# Reading side-chain changes in an antibody against MazF

The target is the bacterial protein MazF (transcriptional modulator of MazE/toxin): MVLTTLKGNDVILSQITSQAKFDSYSVPLDQADFTSGGLSQSSRIRPNRLFTADEEIIVYRAGHVSEAKLNEALDRLILILRQP

The starting antibody Fv, with its heavy chain (HC) and light chain (LC) each numbered sequentially: VH: QVQLQESGPGLVKPSETLSLTCTVSGGSISSDFSYGGWIRQPPGKGLEWIGSIDDSGTTNYNPSLKSRVTISVDTSKNQFSLKMNSMTAADTAVYYCARVEGEVYLLSGVVVSLQTFYWGQGTLVTVSS VL: QSALTQPPSVSGAPGQRVAISCTGSSADIGGGNSIHWYQQLPRTAPKLLIYGKRYRPSGVPDRFSGSQSGTSASLVITGLQPEDEADYFCQSYSKSGKYEVFGTGTKVTVL

Predicted complex (target, then binder):
Amino acid sequence: MVLTTLKGNDVILSQITSQAKFDSYSVPLDQADFTSGGLSQSSRIRPNRLFTADEEIIVYRAGHVSEAKLNEALDRLILILRQP
Amino acid sequence: QVQLQESGPGLVKPSETLSLTCTVSGGSISSDFSYGGWIRQPPGKGLEWIGSIDDSGTTNYNPSLKSRVTISVDTSKNQFSLKMNSMTAADTAVYYCARVEGEVYLLSGVVVSLQTFYWGQGTLVTVSS
Amino acid sequence: QSALTQPPSVSGAPGQRVAISCTGSSADIGGGNSIHWYQQLPRTAPKLLIYGKRYRPSGVPDRFSGSQSGTSASLVITGLQPEDEADYFCQSYSKSGKYEVFGTGTKVTVL
């Protein structure tokens, strides 16, 4: 998940996993959540796993998620960051 | 780092079944968004994809070979395997196992993938009486 | 089943630029399929050279570049060196059969 585009070519990424046994922070990602493309496996977005990376490392775009799903992941991230 | 090693017989008689195994070290065959596959190359000729199996067990095969090919996985041994029935002299080739490991991320509503590709050294299989 | 079409051979002197074309049907290349490129030295396994149309893995010199447009892709080698003499294959994931399709291969000769 990209929260914002940093100056230069750096981007912020959120990990996606296909494993069902992950922490309570993760957000489900299924084929219905894609407006285009998709993944072959039911997956989960991990808002607690953020990385800064150079945009050039991206191999290809697998799909685009709905605005609703993107907002759900962002809301979960904000919730995590506000925990005591 | 991930390494792949093919194992199996170098000589197969006509009409018999080829059985090859690819042992994966330095990584789990069950890792996310990954798949293993088999490619062959007849001497002096190009590469031909045989088939693949992903981390969920889903297989895909080259339509021209599908009727005689089975690819399987043994997670307890971190191996995936190829069986090819009814071998003929035309099937003489170097057989490679290969593996793709993927990392998938969300980037501003876009799902992106980073892939790393691994190949075995190859093993010559000769079909001869 | 179709293979991607490549010229059988190309040649160039050291320091020159060579280009290798890779063409196929819209089912094999068009519609967003990405082209990968491999280098195969004699009696060795293929080595990934370009993935995802134009990206180089770590350790691949920047004199290798890839591009893709429509039903065609191209691998370009600038500053050709004697060690670049090898066979080069393109590869696409065929969306019609969800299987990988290889090109016919191109032998690069360094004069």
């Amino acid at each position: 998940m990209v929260l914002t585009t940093l100056k230069g070519n750096d981007v912020i990424l959120s990990q996606i996993t296909s494993q069902a046994k992950f922490d309570s922070y993760s957000v489900p990602l299924d084929q219905a959540d894609f407006t285009s493309g998709g993944l072959s496996q039911s997956s989960r977005i991990r808002p607690n796993r953020l990385f800064t990376a150079d945009e050039e490392i991206i191999v290809y775009r697998a799909g685009h998620v709905s605005e609703a799903k993107l907002n759900e992941a962002l809301d979960r991230l904000i919730l995590i960051l506000r925990q005591p | 780092q991930v390494q792949l090693q093919e194992s199996g017989p170098g000589l197969v008689k006509p009409s018999e079944t080829l059985s090859l195994t690819c042992t994966v070290s330095g990584g789990s065959i069950s890792s996310d968004f990954s798949y293993g596959g088999w490619i062959r190359q007849p001497p002096g000729k190009g590469l031909e994809w045989i088939g693949s199996i992903d981390d969920s067990g889903t297989t895909n095969y080259n339509p021209s070979l599908k009727s005689r090919v089975t690819i399987s996985v043994d997670t307890s041994k971190n191996q995936f395997s190829l069986k090819m029935n009814s071998m003929t002299a035309a099937d003489t080739a170097v057989y490679y196992c290969a593996r793709v490991e993927g990392e998938v991320y969300l980037l501003s509503g876009v799902v992106v993938s980073l892939q790393t590709f691994y190949w075995g050294q190859g093993t010559l299989v000769t079909v001869s009486s | 089943q179709s293979a991607l079409t490549q010229p059988p051979s190309v040649s160039g002197a050291p320091g020159q630029r060579v280009a290798i074309s890779c063409t196929g049907s819209s089912a094999d290349i068009g519609g967003g399929n990405s082209i990968h490129w491999y280098q195969q030295l004699p009696r060795t396994a293929p080595k990934l050279l370009i993935y995802g149309k134009r990206y180089r893995p770590s350790g691949v010199p920047d004199r290798f570049s890839g591009s893709q447009s429509g039903t065609s892709a191209s691998l370009v080698i600038t500053g050709l060196q004697p060690e670049d003499e090898a066979d080069y294959f393109c590869q696409s994931y065929s969306k019609s059969g969800k299987y990988e399709v290889f090109g016919t291969g191109t032998k690069v000769t360094v004069l």

Every structure here is a model, and every binding outcome is predicted from those models rather than measured.

## 1. HC Y105→K

How does HC Y105→K, in CDR-H3, compare with the starting design, which serves as the first baseline?

The mutant ranks worse and is set aside. The tyrosine lies against target strand residues L13, S14, Q15 and F51, while the lysine cannot be placed with confidence. A broad ring probably suits this partly hydrophobic surface better than a flexible, charged chain, though the uncertain model limits that inference.

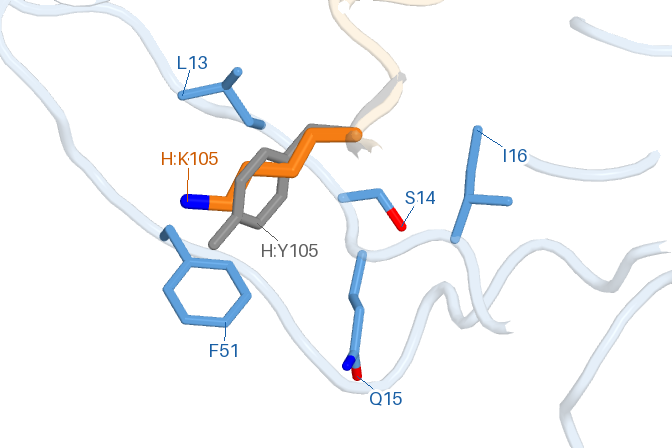
HC Y105→K near target L13, S14, Q15 and F51, with the old side chain gray, the new one orange and the target's residues blue. Throughout, dashed lines are the polar contacts of just the one model drawn; the text goes by what most predictions agree on, which may be fewer bonds.

## 2. HC S113→V

What happens when HC S113→V is made further along CDR-H3?

This change is predicted to boost binding, and the mutant becomes the baseline. Both serine and valine form backbone hydrogen bonds with target V59 and Y60 and rest against Y60. Valine favors an extended backbone and offers the aromatic ring a nonpolar neighbor, either of which may help. Elsewhere, LC R54 gains contact with target E56.

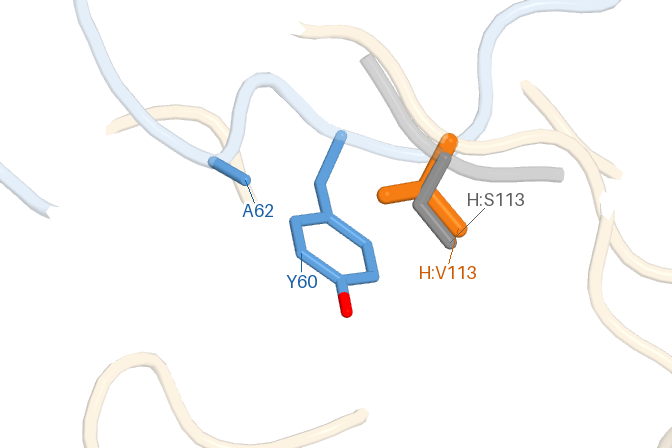
HC S113→V beside target Y60 and A62.

## 3. LC Y51→M

How does the framework change LC Y51→M fare?

It ranks about level with the baseline, so Y51 stays. The tyrosine touches target V59, whereas methionine only grazes target E56 and I57. Giving up the ring's contact has little apparent cost, which suggests that it contributes modestly.

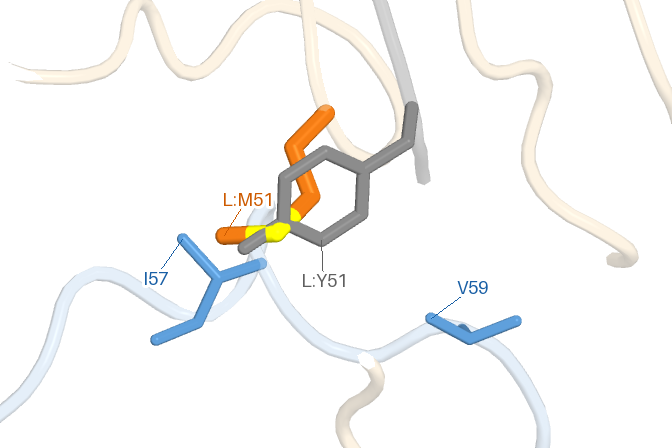
LC Y51→M with target I57 and V59.

## 4. HC S108→I

What does HC S108→I, in the middle of CDR-H3, do to the prediction?

The change is predicted to diminish binding and is dropped. Serine and isoleucine alike only brush L70, on a target helix, so the added hydrophobic bulk finds no new grip. The contacts do not explain the decline, although a branched side chain might hinder the way the loop bends.

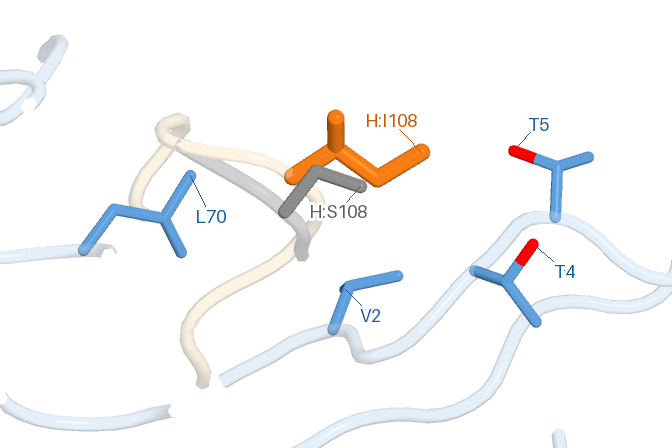
HC S108→I with target V2, T4, T5 and L70.

## 5. HC V113→D

Where does HC V113→D rank against the baseline?

It ranks worse, and valine is retained. Aspartate preserves the backbone hydrogen bonds to target V59 and Y60 and still lies against Y60. The likely difference is chemical: a carboxylate is costly to shield from water, and here it gains no charged partner in return.

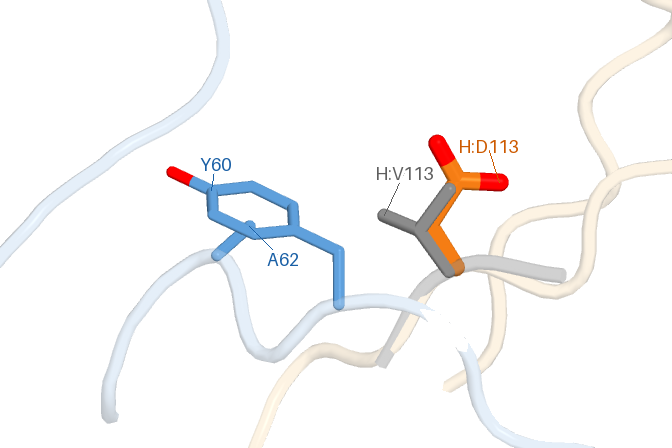
HC V113→D next to target Y60 and A62.

## 6. LC Y55→L

What follows from LC Y55→L in CDR-L2?

The mutant ranks better and takes over as the baseline. Tyrosine contacts target I57, while leucine reaches both E56 and I57 in that short helical stretch. LC S34 also trades a hydrogen bond to the backbone of target V59 for one to the backbone of I58, and pairs its own backbone with V59. LC Y93 comes to rest on target Y60. The smaller side chain may let the light chain settle more closely.

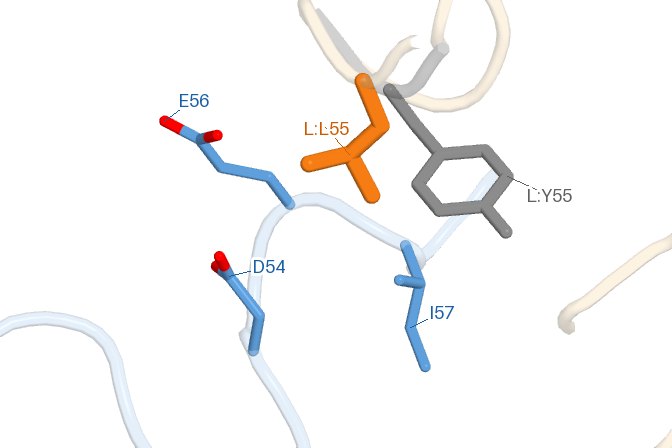
LC Y55→L near target D54, E56 and I57.

## 7. LC S34→T

How does the antibody respond to LC S34→T in CDR-L1?

Predicted binding is essentially unchanged, and serine remains. Serine hydrogen-bonds to the backbone of target I58, pairs backbone to backbone with V59 and sits against that residue. Threonine only skims V59. The contacts do not explain the even result, a reminder that losing a modeled hydrogen bond need not lower a design's rank.

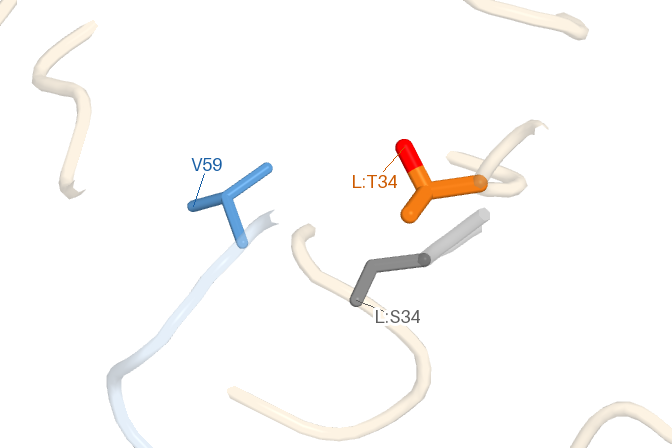
LC S34→T by target V59, with the old binder laid onto the new pose.

## 8. HC L107→Y

What is the effect of HC L107→Y in CDR-H3?

The mutant ranks far worse, so leucine stays. Leucine nestles against target strand residues V11 and L13, and tyrosine keeps both while adding I58. However, HC D32 loses hydrogen bonds to target T17 and the S18 backbone, gaining one to S40, and HC F33 gives up target I16 and gains Y60. HC L114 newly touches target L13. The larger ring may be accommodated only by shifting other parts of the interface.

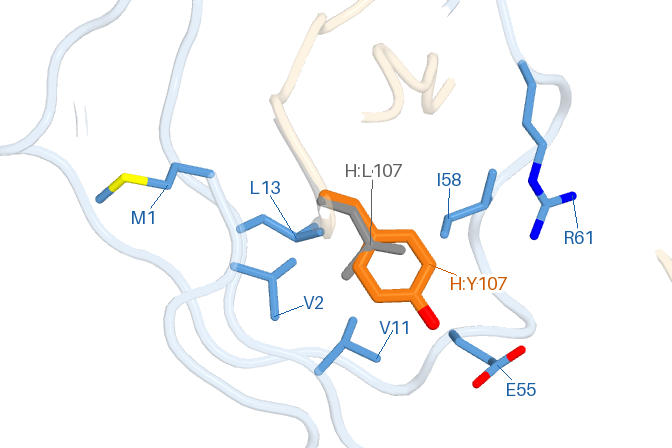
HC L107→Y among target residues including V11, L13, I58 and R61.

## 9. LC K95→V

How does LC K95→V, in CDR-L3, compare with the baseline?

It is predicted to boost binding, giving a new baseline. Lysine lies against target Y60 and hydrogen-bonds to the backbone of R61. Valine keeps only the Y60 contact, while HC D32 gains contact with target T17. A compact nonpolar group beside the ring, along with removal of a positive charge near the target's arginine, may outweigh the lost hydrogen bond.

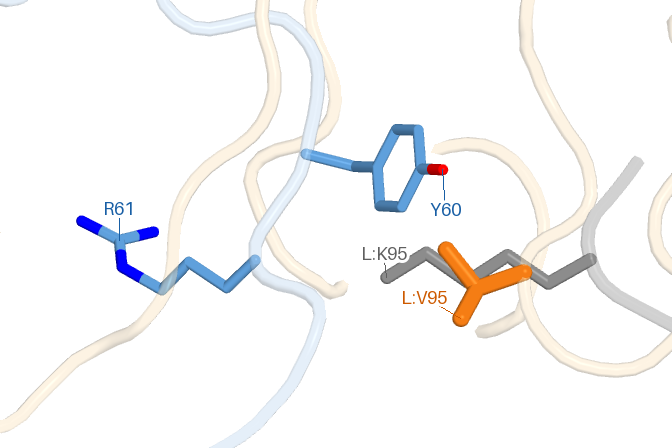
LC K95→V alongside target Y60 and R61.

## 10. HC V113→T

What comes of HC V113→T?

This mutant ranks far worse, and the baseline keeps valine. Threonine makes the same backbone hydrogen bonds to target V59 and Y60 and the same contact with Y60. It has nearly valine's shape, with a hydroxyl replacing a methyl group. Since serine and aspartate also rank below valine, nonpolar character seems to matter more than branching alone. The contacts leave the size of this drop unexplained.

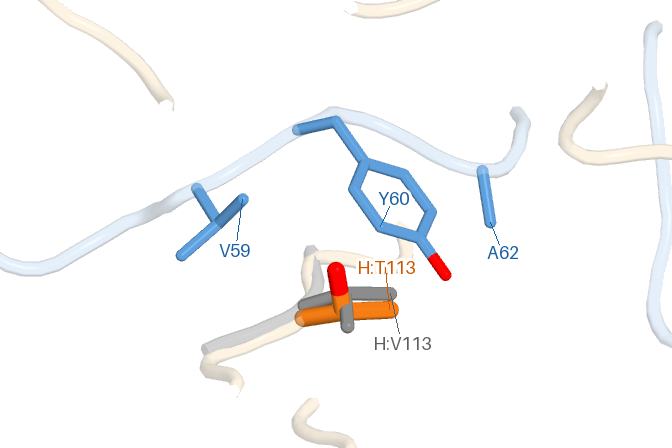
HC V113→T with target V59, Y60 and A62.

## 11. HC G109→T

How does HC G109→T, in CDR-H3, affect the design?

It is predicted to diminish binding sharply and is not carried forward. Glycine forms a backbone hydrogen bond with target V65. Threonine loses it, instead hydrogen-bonding to target R61 and touching H64. Next door, HC V110 swaps target R61 for I16, and HC V111 loses I16. HC D32 slips off target S18, while HC D54 and D55 gain hydrogen bonds to target S40 and Q41, respectively. The loop probably relies on glycine's small size or backbone freedom to hold its position.

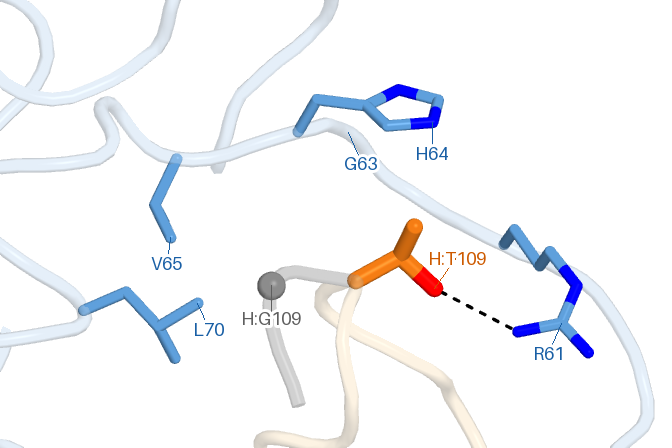
HC G109→T near target R61, H64 and V65.

## 12. LC P57→E

Where does LC P57→E, in CDR-L2, leave the ranking?

The ranking hardly moves, and proline is kept. Neither proline nor glutamate makes lasting contact with the target, so the new charge probably faces solvent. LC K53 gains a backbone hydrogen bond with target E56, but without an evident benefit.

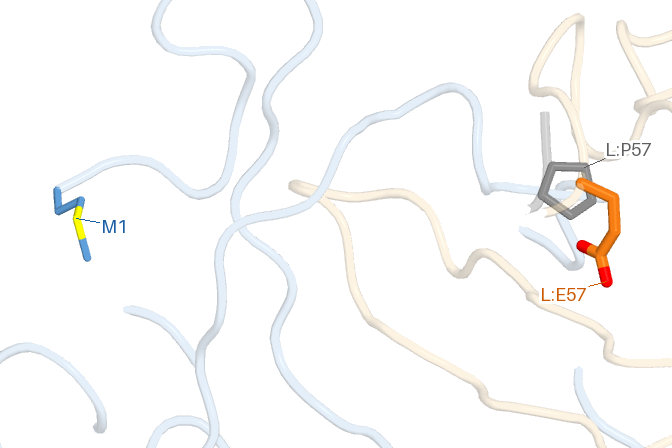
LC P57→E with target M1.

## 13. HC D32→M

What does the model make of HC D32→M in CDR-H1?

The mutant ranks worse, leaving aspartate in place. Aspartate hydrogen-bonds to target T17 and S18, including the S18 backbone, and also touches Q19. Methionine cannot reproduce this polar network and lies against target L39 and Q41 instead. Neighboring HC F33 leaves target I16, T17 and S18 for Y60. The carboxylate thus appears to help anchor CDR-H1.

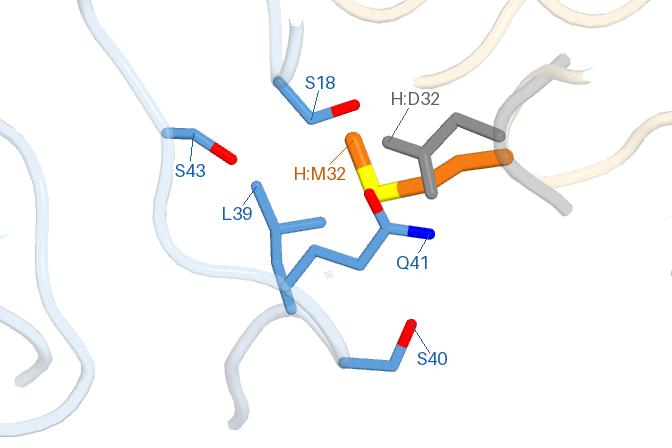
HC D32→M near target S18, L39 and Q41, with the old binder laid onto the new pose.

## 14. HC Q115→I

How does HC Q115→I, late in CDR-H3, turn out?

A large loss of binding is predicted, so glutamine remains. Both side chains rest against target V59, and the contacts offer no explanation for the drop. Isoleucine's branching might crowd the loop, but that is conjecture. A hydrophobic neighbor on the target does not guarantee that a hydrophobic change will help.

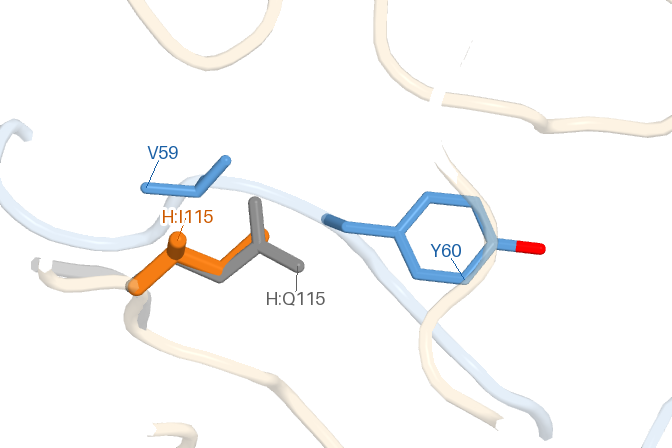
HC Q115→I beside target V59 and Y60.

## 15. HC F33→T

What results from HC F33→T in CDR-H1?

It ranks worse than the baseline and is discarded. Phenylalanine covers target I16, T17 and S18, whereas threonine makes only glancing contact with Y60. HC D32 also loses its hold on target T17 and the S18 backbone and gains a hydrogen bond to S40, while LC S34 gains one to the backbone of target E56. As in mutant 13, changing either HC D32 or F33 disturbs the other, suggesting that they work as a pair.

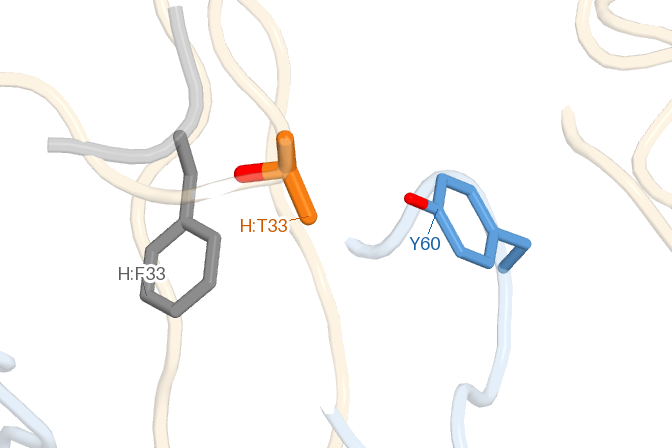
HC F33→T with target Y60, the old binder laid onto the new pose.

## 16. LC Y93→F

How does LC Y93→F, in CDR-L3, measure up?

The mutant ranks far worse, and tyrosine is retained. Tyrosine leans on target Y60, but phenylalanine has no steady contact with the target. HC D32 also loses a hydrogen bond and close contact with target S18, and LC S34 loses its bond to the backbone of target I58. The hydroxyl is the only chemical difference, so it may help position the ring or nearby loops, although no hydrogen bond from it to the target is seen.

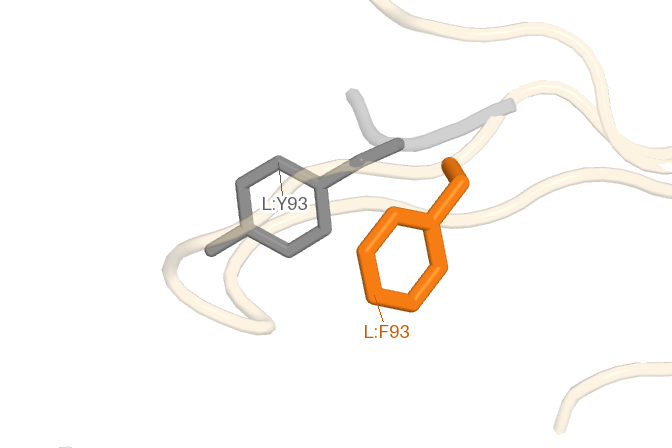
LC Y93→F, with the old binder laid onto the new pose and no target residue close enough to draw.

## 17. LC G52→K

What happens with LC G52→K in CDR-L2?

This change is predicted to diminish binding greatly, and glycine stays. Both residues only graze target E56, so lysine forms no salt bridge despite the nearby acid. LC Y93 loses contact with target Y60, while HC D55 gains a hydrogen bond to target Q41. A long side chain may disturb the seating of the light chain, though the direct contacts do not show how.

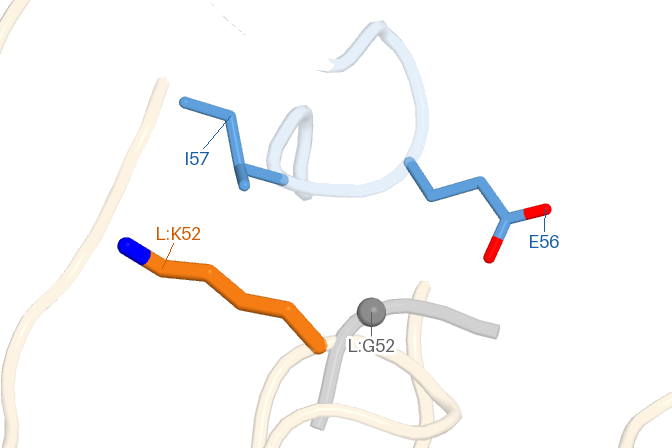
LC G52→K near target E56 and I57.

## What MazF wants from a binder

The best design overall is mutant 9, which carries HC S113→V, LC Y55→L and LC K95→V. It ranks far better than the starting design, and its interface is predicted with moderate confidence.

Its sequences are: VH: QVQLQESGPGLVKPSETLSLTCTVSGGSISSDFSYGGWIRQPPGKGLEWIGSIDDSGTTNYNPSLKSRVTISVDTSKNQFSLKMNSMTAADTAVYYCARVEGEVYLLSGVVVVLQTFYWGQGTLVTVSS VL: QSALTQPPSVSGAPGQRVAISCTGSSADIGGGNSIHWYQQLPRTAPKLLIYGKRLRPSGVPDRFSGSQSGTSASLVITGLQPEDEADYFCQSYSVSGKYEVFGTGTKVTVL

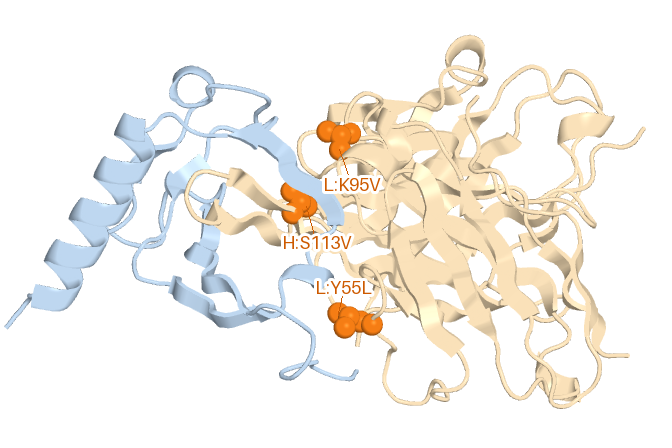
The whole final complex, with the target pale blue, the binder pale orange and side chains that differ from the start shown as orange spheres.

In the models, CDR-H3 carries most of the interface. The backbones of HC V104 and L106 pair with target I16 and S14, while those of HC G109, V111 and V113 pair with target residues between V59 and V65. The loop's nonpolar side chains cover target V11, L13, I16, F34, L39, I45 and I58. The predictions favor keeping an aromatic ring at HC 105, leucine at HC 107 and glycine at HC 109.

Around target Y60, they favor compact, nonpolar valines at HC 113 and LC 95, together with tyrosine at LC 93. Target E56 and I57 suit leucine at LC 55, with LC R54 forming a salt bridge to E56. The target stretch from I16 to Q19 suits the pairing of a hydrogen-bond acceptor, HC D32, with a ring, HC F33.

The predictions disfavor polar or charged side chains at HC 113, lysine at HC 105 or LC 52, added bulk at HC 107 to 109, isoleucine at HC 115 and removal of the LC Y93 hydroxyl. LC 34, 51 and 57 tolerate the changes tried, without gain. Overall, the models favor small hydrophobic refinements that preserve the backbone pairing of CDR-H3 and the hold of CDR-H1.